# Fitting a nanobody to a YdhG-like domain

A site that mixes charged and oily side chains poses a chemical problem: a binder must displace water from the nonpolar surface without leaving buried charges unpaired. This site, on a YdhG-like domain-containing protein, spread such a mixture across helices, strands and loops. All structures and effects on binding described here were computed rather than measured.

Target sequence: MAKEKSYEGFTEDERAAMKDRATELKKSARSGTSAKKAETEKQALLDTVAAMPDDDRAIAEALHAIVTKNAPDLAPKTWYGMPAWAKDGQVVLFLKPAGKFKMRYAEVGFSETAQLDDGDIWPTVYAVTTINPAIEKQLTALVKRAAG

Starting nanobody: QVQLVESGGGSVQAGGSLRLSCAASGKTSNIYIFGWFRQAPGKEREGVAALKTRSGTTYYADSVKGRFTVSLDNAKNTVYLQMNSLKPEDTALYYCAADPDYYGGYLAPELYAYWGQGTQVTVSA

The predicted pose of the binder on its target:
Amino acid sequence: MAKEKSYEGFTEDERAAMKDRATELKKSARSGTSAKKAETEKQALLDTVAAMPDDDRAIAEALHAIVTKNAPDLAPKTWYGMPAWAKDGQVVLFLKPAGKFKMRYAEVGFSETAQLDDGDIWPTVYAVTTINPAIEKQLTALVKRAAG
Amino acid sequence: QVQLVESGGGSVQAGGSLRLSCAASGKTSNIYIFGWFRQAPGKEREGVAALKTRSGTTYYADSVKGRFTVSLDNAKNTVYLQMNSLKPEDTALYYCAADPDYYGGYLAPELYAYWGQGTQVTVSA
Repeated sequence: MAKEKSYEGFTEDERAAMKDRATELKKSARSGTSAKKAETEKQALLDTVAAMPDDDRAIAEALHAIVTKNAPDLAPKTWYGMPAWAKDGQVVLFLKPAGKFKMRYAEVGFSETAQLDDGDIWPTVYAVTTINPAIEKQLTALVKRAAG
Repeated sequence: QVQLVESGGGSVQAGGSLRLSCAASGKTSNIYIFGWFRQAPGKEREGVAALKTRSGTTYYADSVKGRFTVSLDNAKNTVYLQMNSLKPEDTALYYCAADPDYYGGYLAPELYAYWGQGTQVTVSA
């Protein structure tokens, strides 16, 4: 009853993502030590990526490698069922895969905490259809800047 | 790691007012949203009001719009719930909640990571 009202105005895919988040929070509350929690969250990201369709998986794997190399202070986790990378428990960037969300492209999104401010308007979500060295270079620059 | 402590609960007659406080401590710079929830005996916990810390945007349940106001004192890391024109049906245990990277259903209790212990509000006819 109250839960249904809290979810009004969201699509079915968005509601499913919110249910994934509720599960993630329950799992986090049960994990015990900080080190075990971090390893569990990393494994959840890896499992999520491994289950993706080929095109999404290629983008996700490349992005995870880019973040691991260039912004190692960001911790991998899932966030609303998406791969995400967080600093001090706050998501900095995430990947919204095309398959799960029924879109023509994946999205690499940057949260409010990403250090991307540039005047009074700047992009925070990027459509990504493929991965190649040129796109990896662009993502690397964004990740470095976002992480600060 | 955020700790939340509510205060300001009590008994009041219908039509009266109360102000609840929620003091946050720990990694409070990481809080993106505060929420106020309530649970009456025999009922499920329900959302009352929420406030995004950076934009100041507020949300209210239909049942409290126009009567309740949520606000934040950033210097004290304290969120308030001003409750006016109280009714007996507002009687409940009121909880403060917070989340560091909340997205979506702003009054959905299962989407909040941190919770206080609650403060009782009793409104007599």

Numbering runs sequentially along each chain, not by an antibody scheme, and residues belong to the nanobody unless assigned to the target. Each variant was built on the reference, the best design up to that point.

## CDR3 against the helical face

The first variant carried leucine in place of Gly104, phenylalanine in place of Ala108 and isoleucine in place of Tyr112, all in CDR3, the third binding loop. The predicted outcome was a loss of affinity. Ala108 had rested against target Tyr7, while the other two only grazed the surface. No reliable bound arrangement emerged, so crowding by the new ring was only a possibility.

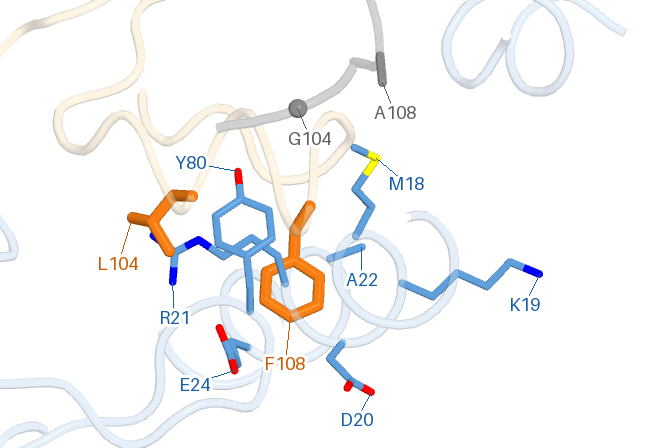
Phenylalanine in place of Ala108 and leucine in place of Gly104 are overlaid on the reference pose (old side chains gray, new orange), with target residues including Met18, Arg21 and Tyr80 in blue. Only one of the repeated predictions is pictured each time, with dashes for its possible hydrogen bonds; the text goes by what most predictions agree on, which may be fewer bonds.

Relative to the reference, a variant with valine in place of Asp101, methionine in place of Glu110 and isoleucine in place of Tyr112 was predicted to bind worse. Asp101 had formed a salt bridge with target Arg21, and Glu110 a hydrogen bond with target Tyr7. Nonpolar replacements would be poor partners for either, which may explain why the nanobody could not be placed with confidence.

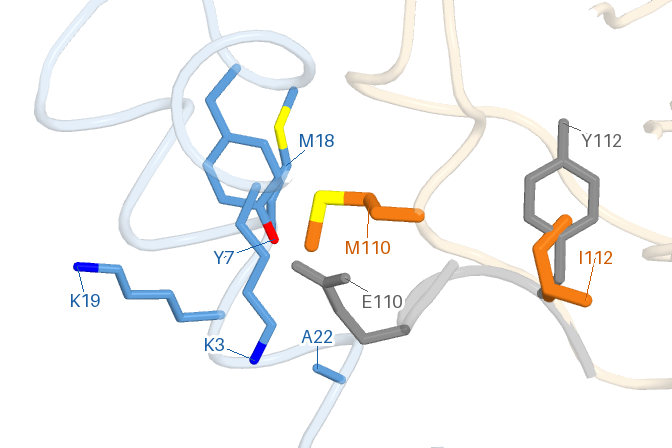
Methionine in place of Glu110 and isoleucine in place of Tyr112 are overlaid on the reference pose, with target Tyr7, Met18 and Ala22.

Another mutant had phenylalanine in place of Tyr102, glutamate in place of both Gly104 and Gly105, and serine in place of Ala108; its modelled binding was diminished. The glycines had lain at the edge of target Phe10 and Met18. Two carboxylates would plausibly be costly beside those oily groups, though the structure was too uncertain to show it.

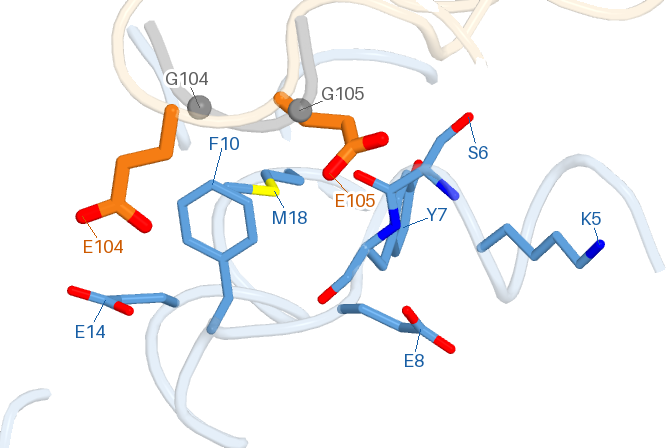
Glutamates in place of Gly104 and Gly105 are overlaid on the reference pose, with target Phe10, Glu14 and Met18.

Tryptophan in place of Tyr32, arginine in place of Pro100 and methionine in place of Leu111 were together expected to weaken binding. Tyr32, in CDR1, had brushed target Glu112, the Pro100 backbone had hydrogen-bonded to target Gln90, and Leu111 had covered target Met18, Arg21 and Ala22. Without a dependable pose, the cause remained open.

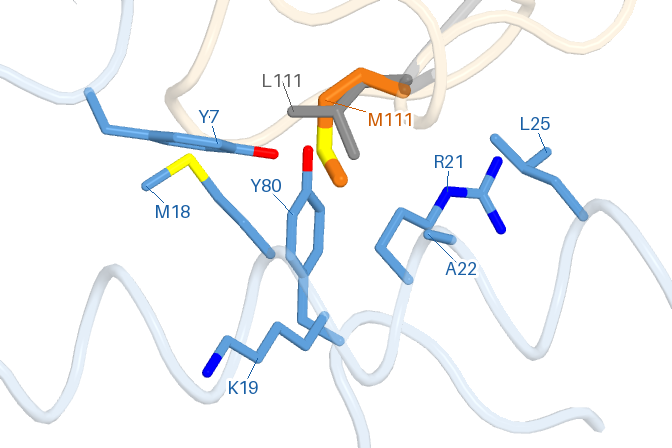
Methionine in place of Leu111 is shown with target Met18, Arg21 and Ala22.

For leucine in place of Tyr102, phenylalanine in place of Tyr106, and valine in place of both Ala108 and Leu111, the prediction was a gain of affinity. All four mutations entered the reference. Where alanine had met only target Tyr7, Val108 also reached target Phe10 and Met18, suggesting that its extra methyl groups filled a nonpolar gap. Val111 kept target Met18 and Arg21 but released Ala22. Leu102 stayed peripheral, and Phe106 made no lasting contact.

Elsewhere, Asp99 gained a salt bridge to target Arg21, Arg54 lost one to target Glu112, and hydrogen bonds to target Ser6 and Tyr7 disappeared. No single mutation could be credited for the net result.

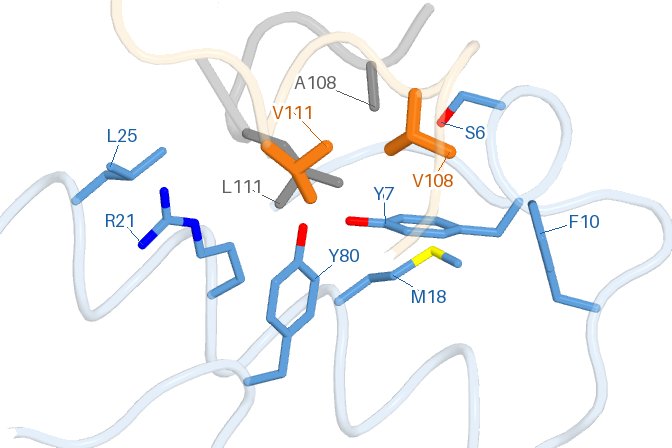
Valines in place of Leu111 and Ala108 are shown with target Tyr7, Phe10, Met18 and Arg21.

## Between the helices and the strands

Against this reference, a variant with threonine in place of Pro100, glutamine in place of Pro109, isoleucine in place of Tyr112 and phenylalanine in place of Ala113 was predicted to bind far worse. Apart from the backbone bond of Pro100, these residues had only skimmed target Ser6 and Leu25, so their contacts explained little. Removing two prolines may have loosened the loop, but there was no trustworthy structure to check.

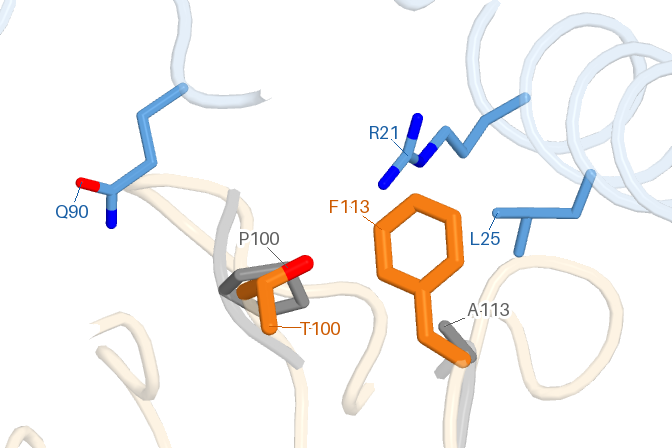
Phenylalanine in place of Ala113 and threonine in place of Pro100 are overlaid on the reference pose, with target Arg21, Leu25 and Gln90.

The next mutant had leucine in place of Pro100, glutamate in place of Asp101 and leucine in place of Gly104; its computed binding was greatly enhanced, and it became the reference. In the preceding reference, Asp101 had made its only salt bridge with target Lys77. Glutamate, one methylene longer, bridged both Lys77 and Arg21 of the target, although it gave up a side-chain hydrogen bond to target Trp79, and Asp99 lost its own bridge.

Leu104 kept glycine's backbone bond to target Tyr80 while adding a side chain that nestled among target Phe10, Glu14, Met18 and Tyr80. Leu100 likewise kept its backbone bond and added contact with target Gly89. Fuller charge pairing and nonpolar burial were both plausible contributors, but they arrived together.

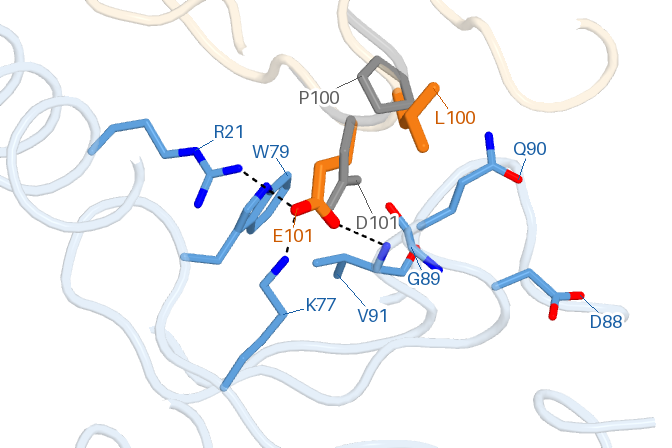
Glutamate in place of Asp101 and leucine in place of Pro100 are shown with target Arg21, Lys77, Trp79, Gly89 and Gln90.

## Around the target's aromatic residues

Aspartate in place of Asn30, isoleucine in place of Tyr103 and valine in place of Ala113 were expected to weaken binding sharply. Asn30, in CDR1, had hydrogen-bonded to the backbone of target Asp88. Aspartate, lacking the amide donor, lost that bond and brought like charges close. Ile103 still touched target Trp79 and Tyr80, though perhaps less snugly than a flat ring. New contact between Val113 and target Leu25 did not compensate, nor did restored salt bridges from Arg54 and Asp99.

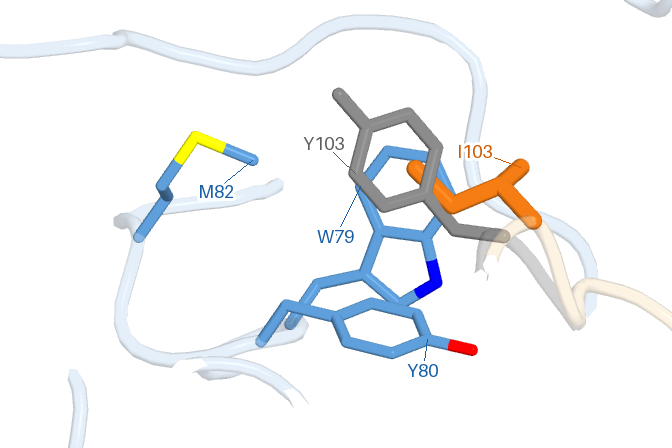
Isoleucine in place of Tyr103 is shown with target Trp79, Tyr80 and Met82.

With aspartate in place of Leu100, glutamine in place of Tyr103 and threonine in place of Leu104, the predicted outcome was a large loss of affinity. Three side chains that had supplied packing, two of them against target rings, became more polar at once. Lost hydrophobic burial was a reasonable inference, although no convincing complex formed.

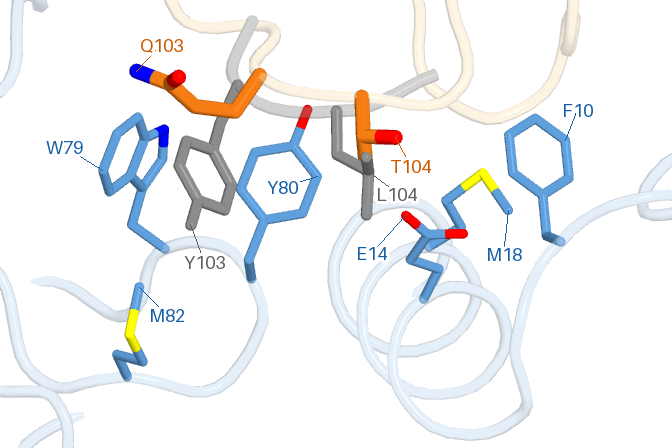
Threonine in place of Leu104 and glutamine in place of Tyr103 are shown with target Phe10, Met18, Trp79 and Tyr80.

Compared with the reference, a variant with phenylalanine in place of Tyr103, valine in place of Leu104, threonine in place of Gly105 and glutamine in place of Tyr112 was predicted to bind far worse. Its position on the target was unresolved. Valine may have been too short to span target Phe10, Met18 and Tyr80 as leucine had, or threonine may have resisted a backbone shape that glycine allowed.

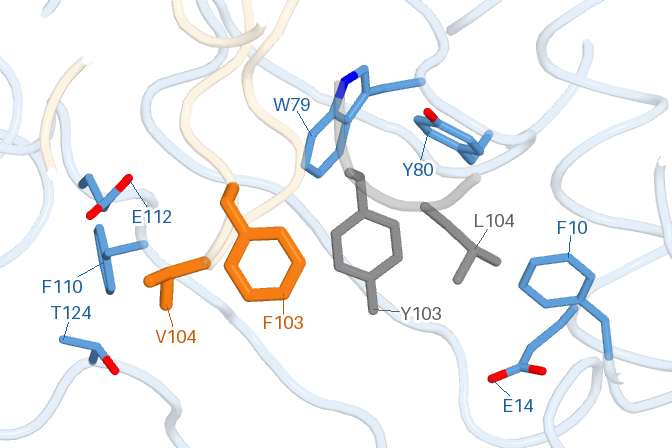
Phenylalanine in place of Tyr103 and valine in place of Leu104 are overlaid on the reference pose, with target Phe10, Trp79 and Tyr80.

A further mutant combined isoleucine in place of Leu100, serine in place of Glu101, lysine in place of Tyr103 and valine in place of Ala113; modelled binding was severely diminished. Serine had no charge to offer target Arg21 and Lys77, and lysine put a positive charge where a ring had met target Trp79 and Tyr80. Either might account for the lack of a settled pose.

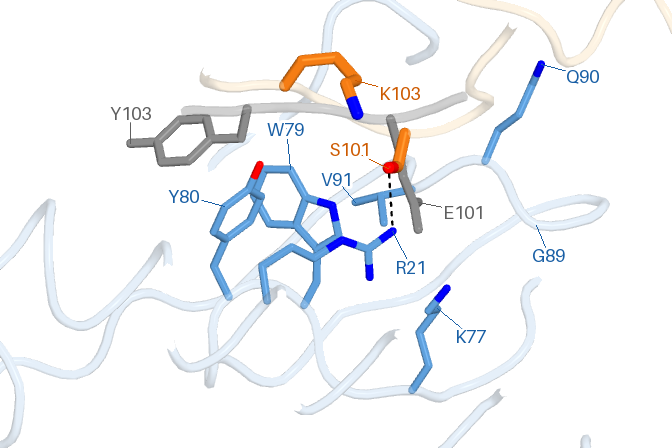
Serine in place of Glu101 and lysine in place of Tyr103 are shown with target Arg21, Lys77, Trp79 and Tyr80.

Asparagine in place of Leu100, methionine in place of both Leu102 and Val111, and tryptophan in place of Glu110 were expected to weaken binding greatly. Trp110 turned a glancing approach into packing against target Lys5, Ser6 and Tyr7, with a hydrogen bond to the last. However, Val108 lost target Tyr7, Asn100 lost target Gly89, and Met111 traded target Arg21 for Ala22. The bulky ring may have won its contacts at the expense of existing ones.

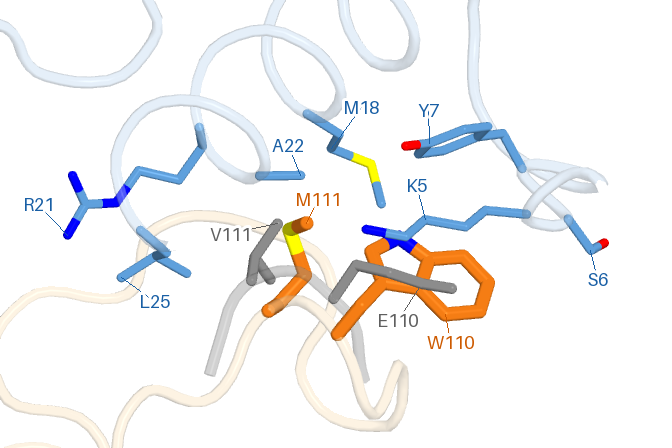
Tryptophan in place of Glu110 and methionine in place of Val111 are shown with target Lys5, Ser6, Tyr7, Met18 and Ala22.

## CDR1 and the surface around target Gln90

Relative to the reference, a variant with glutamine in place of Asn30, valine in place of Glu101 and leucine in place of Tyr112 was predicted to bind far worse. Asn30 and Glu101 had both leaned on target Gln90. No credible arrangement remained, and the clearest chemical suspect was removal of the carboxylate serving target Arg21 and Lys77.

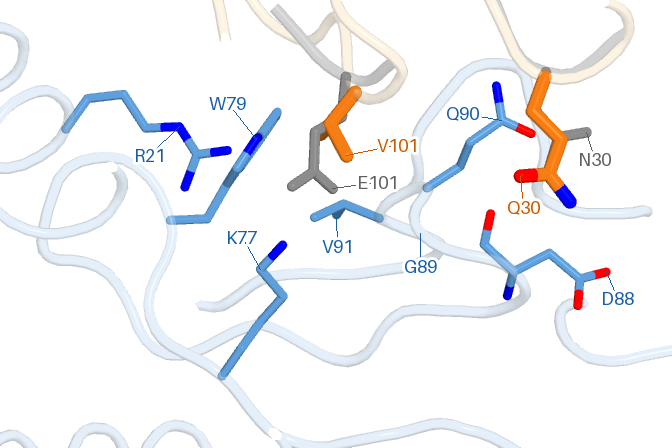
Valine in place of Glu101 and glutamine in place of Asn30 are overlaid on the reference pose, with target Arg21, Lys77, Asp88 and Gln90.

For leucine in place of Asn30, aspartate in place of Glu101 and phenylalanine in place of Tyr103, the computed outcome was a loss of affinity. Leu30 touched target Asp88 but lost the hydrogen bond to its backbone. Asp101 regained a hydrogen bond to target Trp79, yet again paired with only one basic target residue, this time Arg21. Phe103 reproduced tyrosine's contacts, pointing suspicion toward the other two mutations.

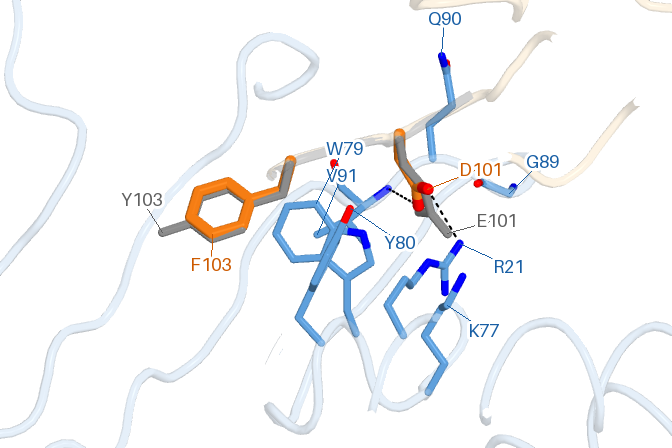
Aspartate in place of Glu101 and phenylalanine in place of Tyr103 are shown with target Arg21, Lys77, Trp79 and Tyr80.

Another mutant carried leucine in place of Asn30, alanine in place of Tyr32, tryptophan in place of Leu102 and histidine in place of Pro109; predicted binding was diminished. Leu30 again lacked the bond to target Asp88, while the other three positions were marginal before and after. The unchanged Glu101 and Tyr103 lost their backbone bonds to target Trp79 and Tyr80, suggesting that CDR3 had shifted.

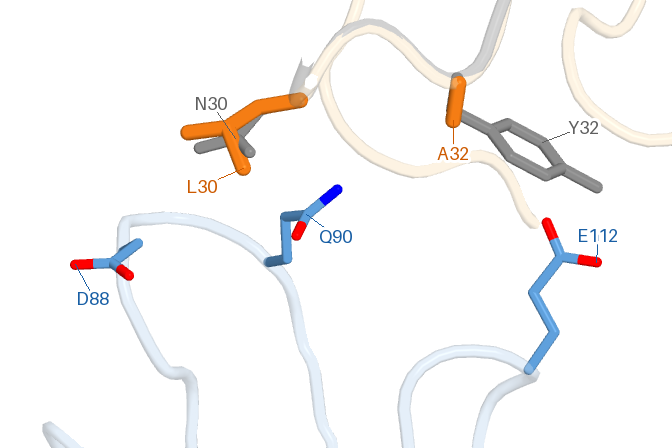
Leucine in place of Asn30 and alanine in place of Tyr32 are shown with target Asp88, Gln90 and Glu112.

## The middle of CDR3

Valine in place of Ile33, phenylalanine in place of Tyr103, glycine in place of Leu104 and tyrosine in place of Phe106 were expected to weaken binding greatly. Positions 33 and 106 made no persistent contact, and Phe103 again kept tyrosine's partners. Gly104 retained the backbone bond to target Tyr80 but surrendered all of leucine's packing, and Val108 lost target Met18. The missing leucine side chain was thus the likeliest cause, though it was not tested alone.

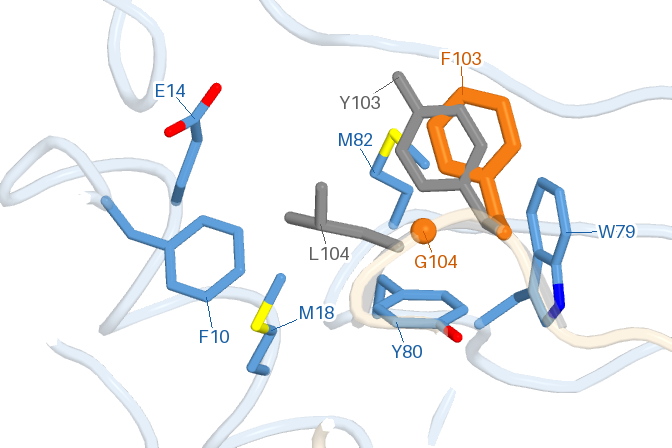
Phenylalanine in place of Tyr103 and glycine in place of Leu104 are shown with target Phe10, Glu14, Met18, Trp79 and Tyr80.

With arginine in place of Leu100, glycine in place of Glu101 and serine in place of Val111, the prediction was a large loss of affinity. Glycine removed the acid behind both salt bridges, and serine offered less nonpolar surface to target Met18. Both plausibly hurt, but the complex was too poorly defined to separate their effects.

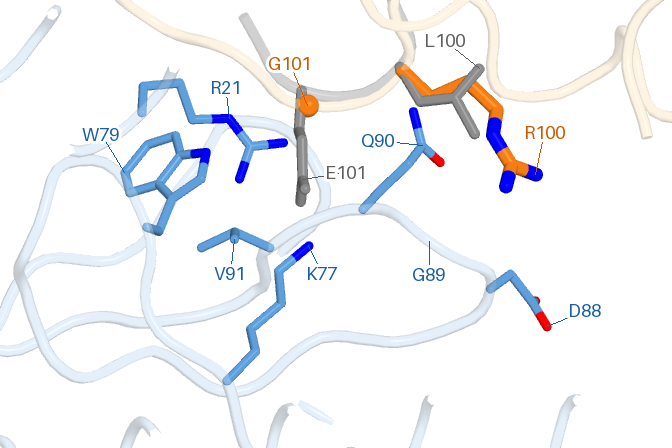
Glycine in place of Glu101 and arginine in place of Leu100 are overlaid on the reference pose, with target Arg21, Lys77, Trp79 and Gln90.

## The whole interface

The best design carried Leu100, Glu101, Leu102, Leu104, Phe106, Val108 and Val111, all in CDR3. Its interface was modelled with confidence, and it was predicted to bind far better than the starting nanobody.

Final nanobody: QVQLVESGGGSVQAGGSLRLSCAASGKTSNIYIFGWFRQAPGKEREGVAALKTRSGTTYYADSVKGRFTVSLDNAKNTVYLQMNSLKPEDTALYYCAADLELYLGFLVPEVYAYWGQGTQVTVSA

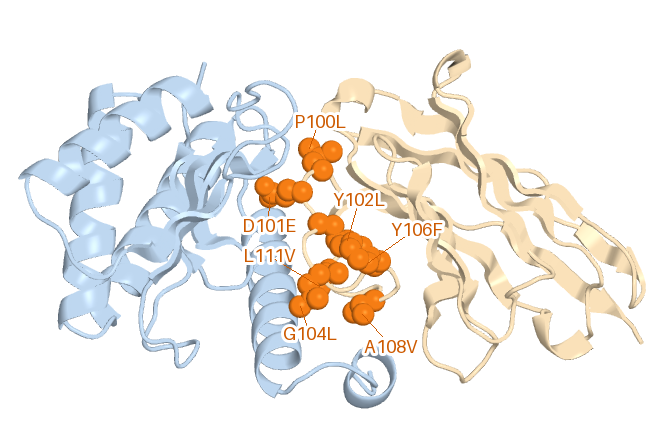
The whole final complex is shown with the target pale blue, the nanobody pale orange and side chains that differ from the start as orange spheres.

The predictions favored an acid at binder position 101 long enough to reach both Arg21 and Lys77 of the target, surrounded by nonpolar packing. That meant an aromatic ring at 103 against target Trp79 and Tyr80, leucine at 104 against target Phe10, Met18 and Tyr80, and compact valines at 108 and 111 on the helical face. They also favored an asparagine at 30 bonding to the backbone of target Asp88, and intact backbone hydrogen bonds from Leu100, Glu101, Tyr103 and Leu104.

Because mutations always came in groups, these preferences remained inferences. The predictions counted against removing the charge at 101, losing the ring at 103, shrinking 104 or making it polar, and adding contacts at the rim at the cost of those in the centre.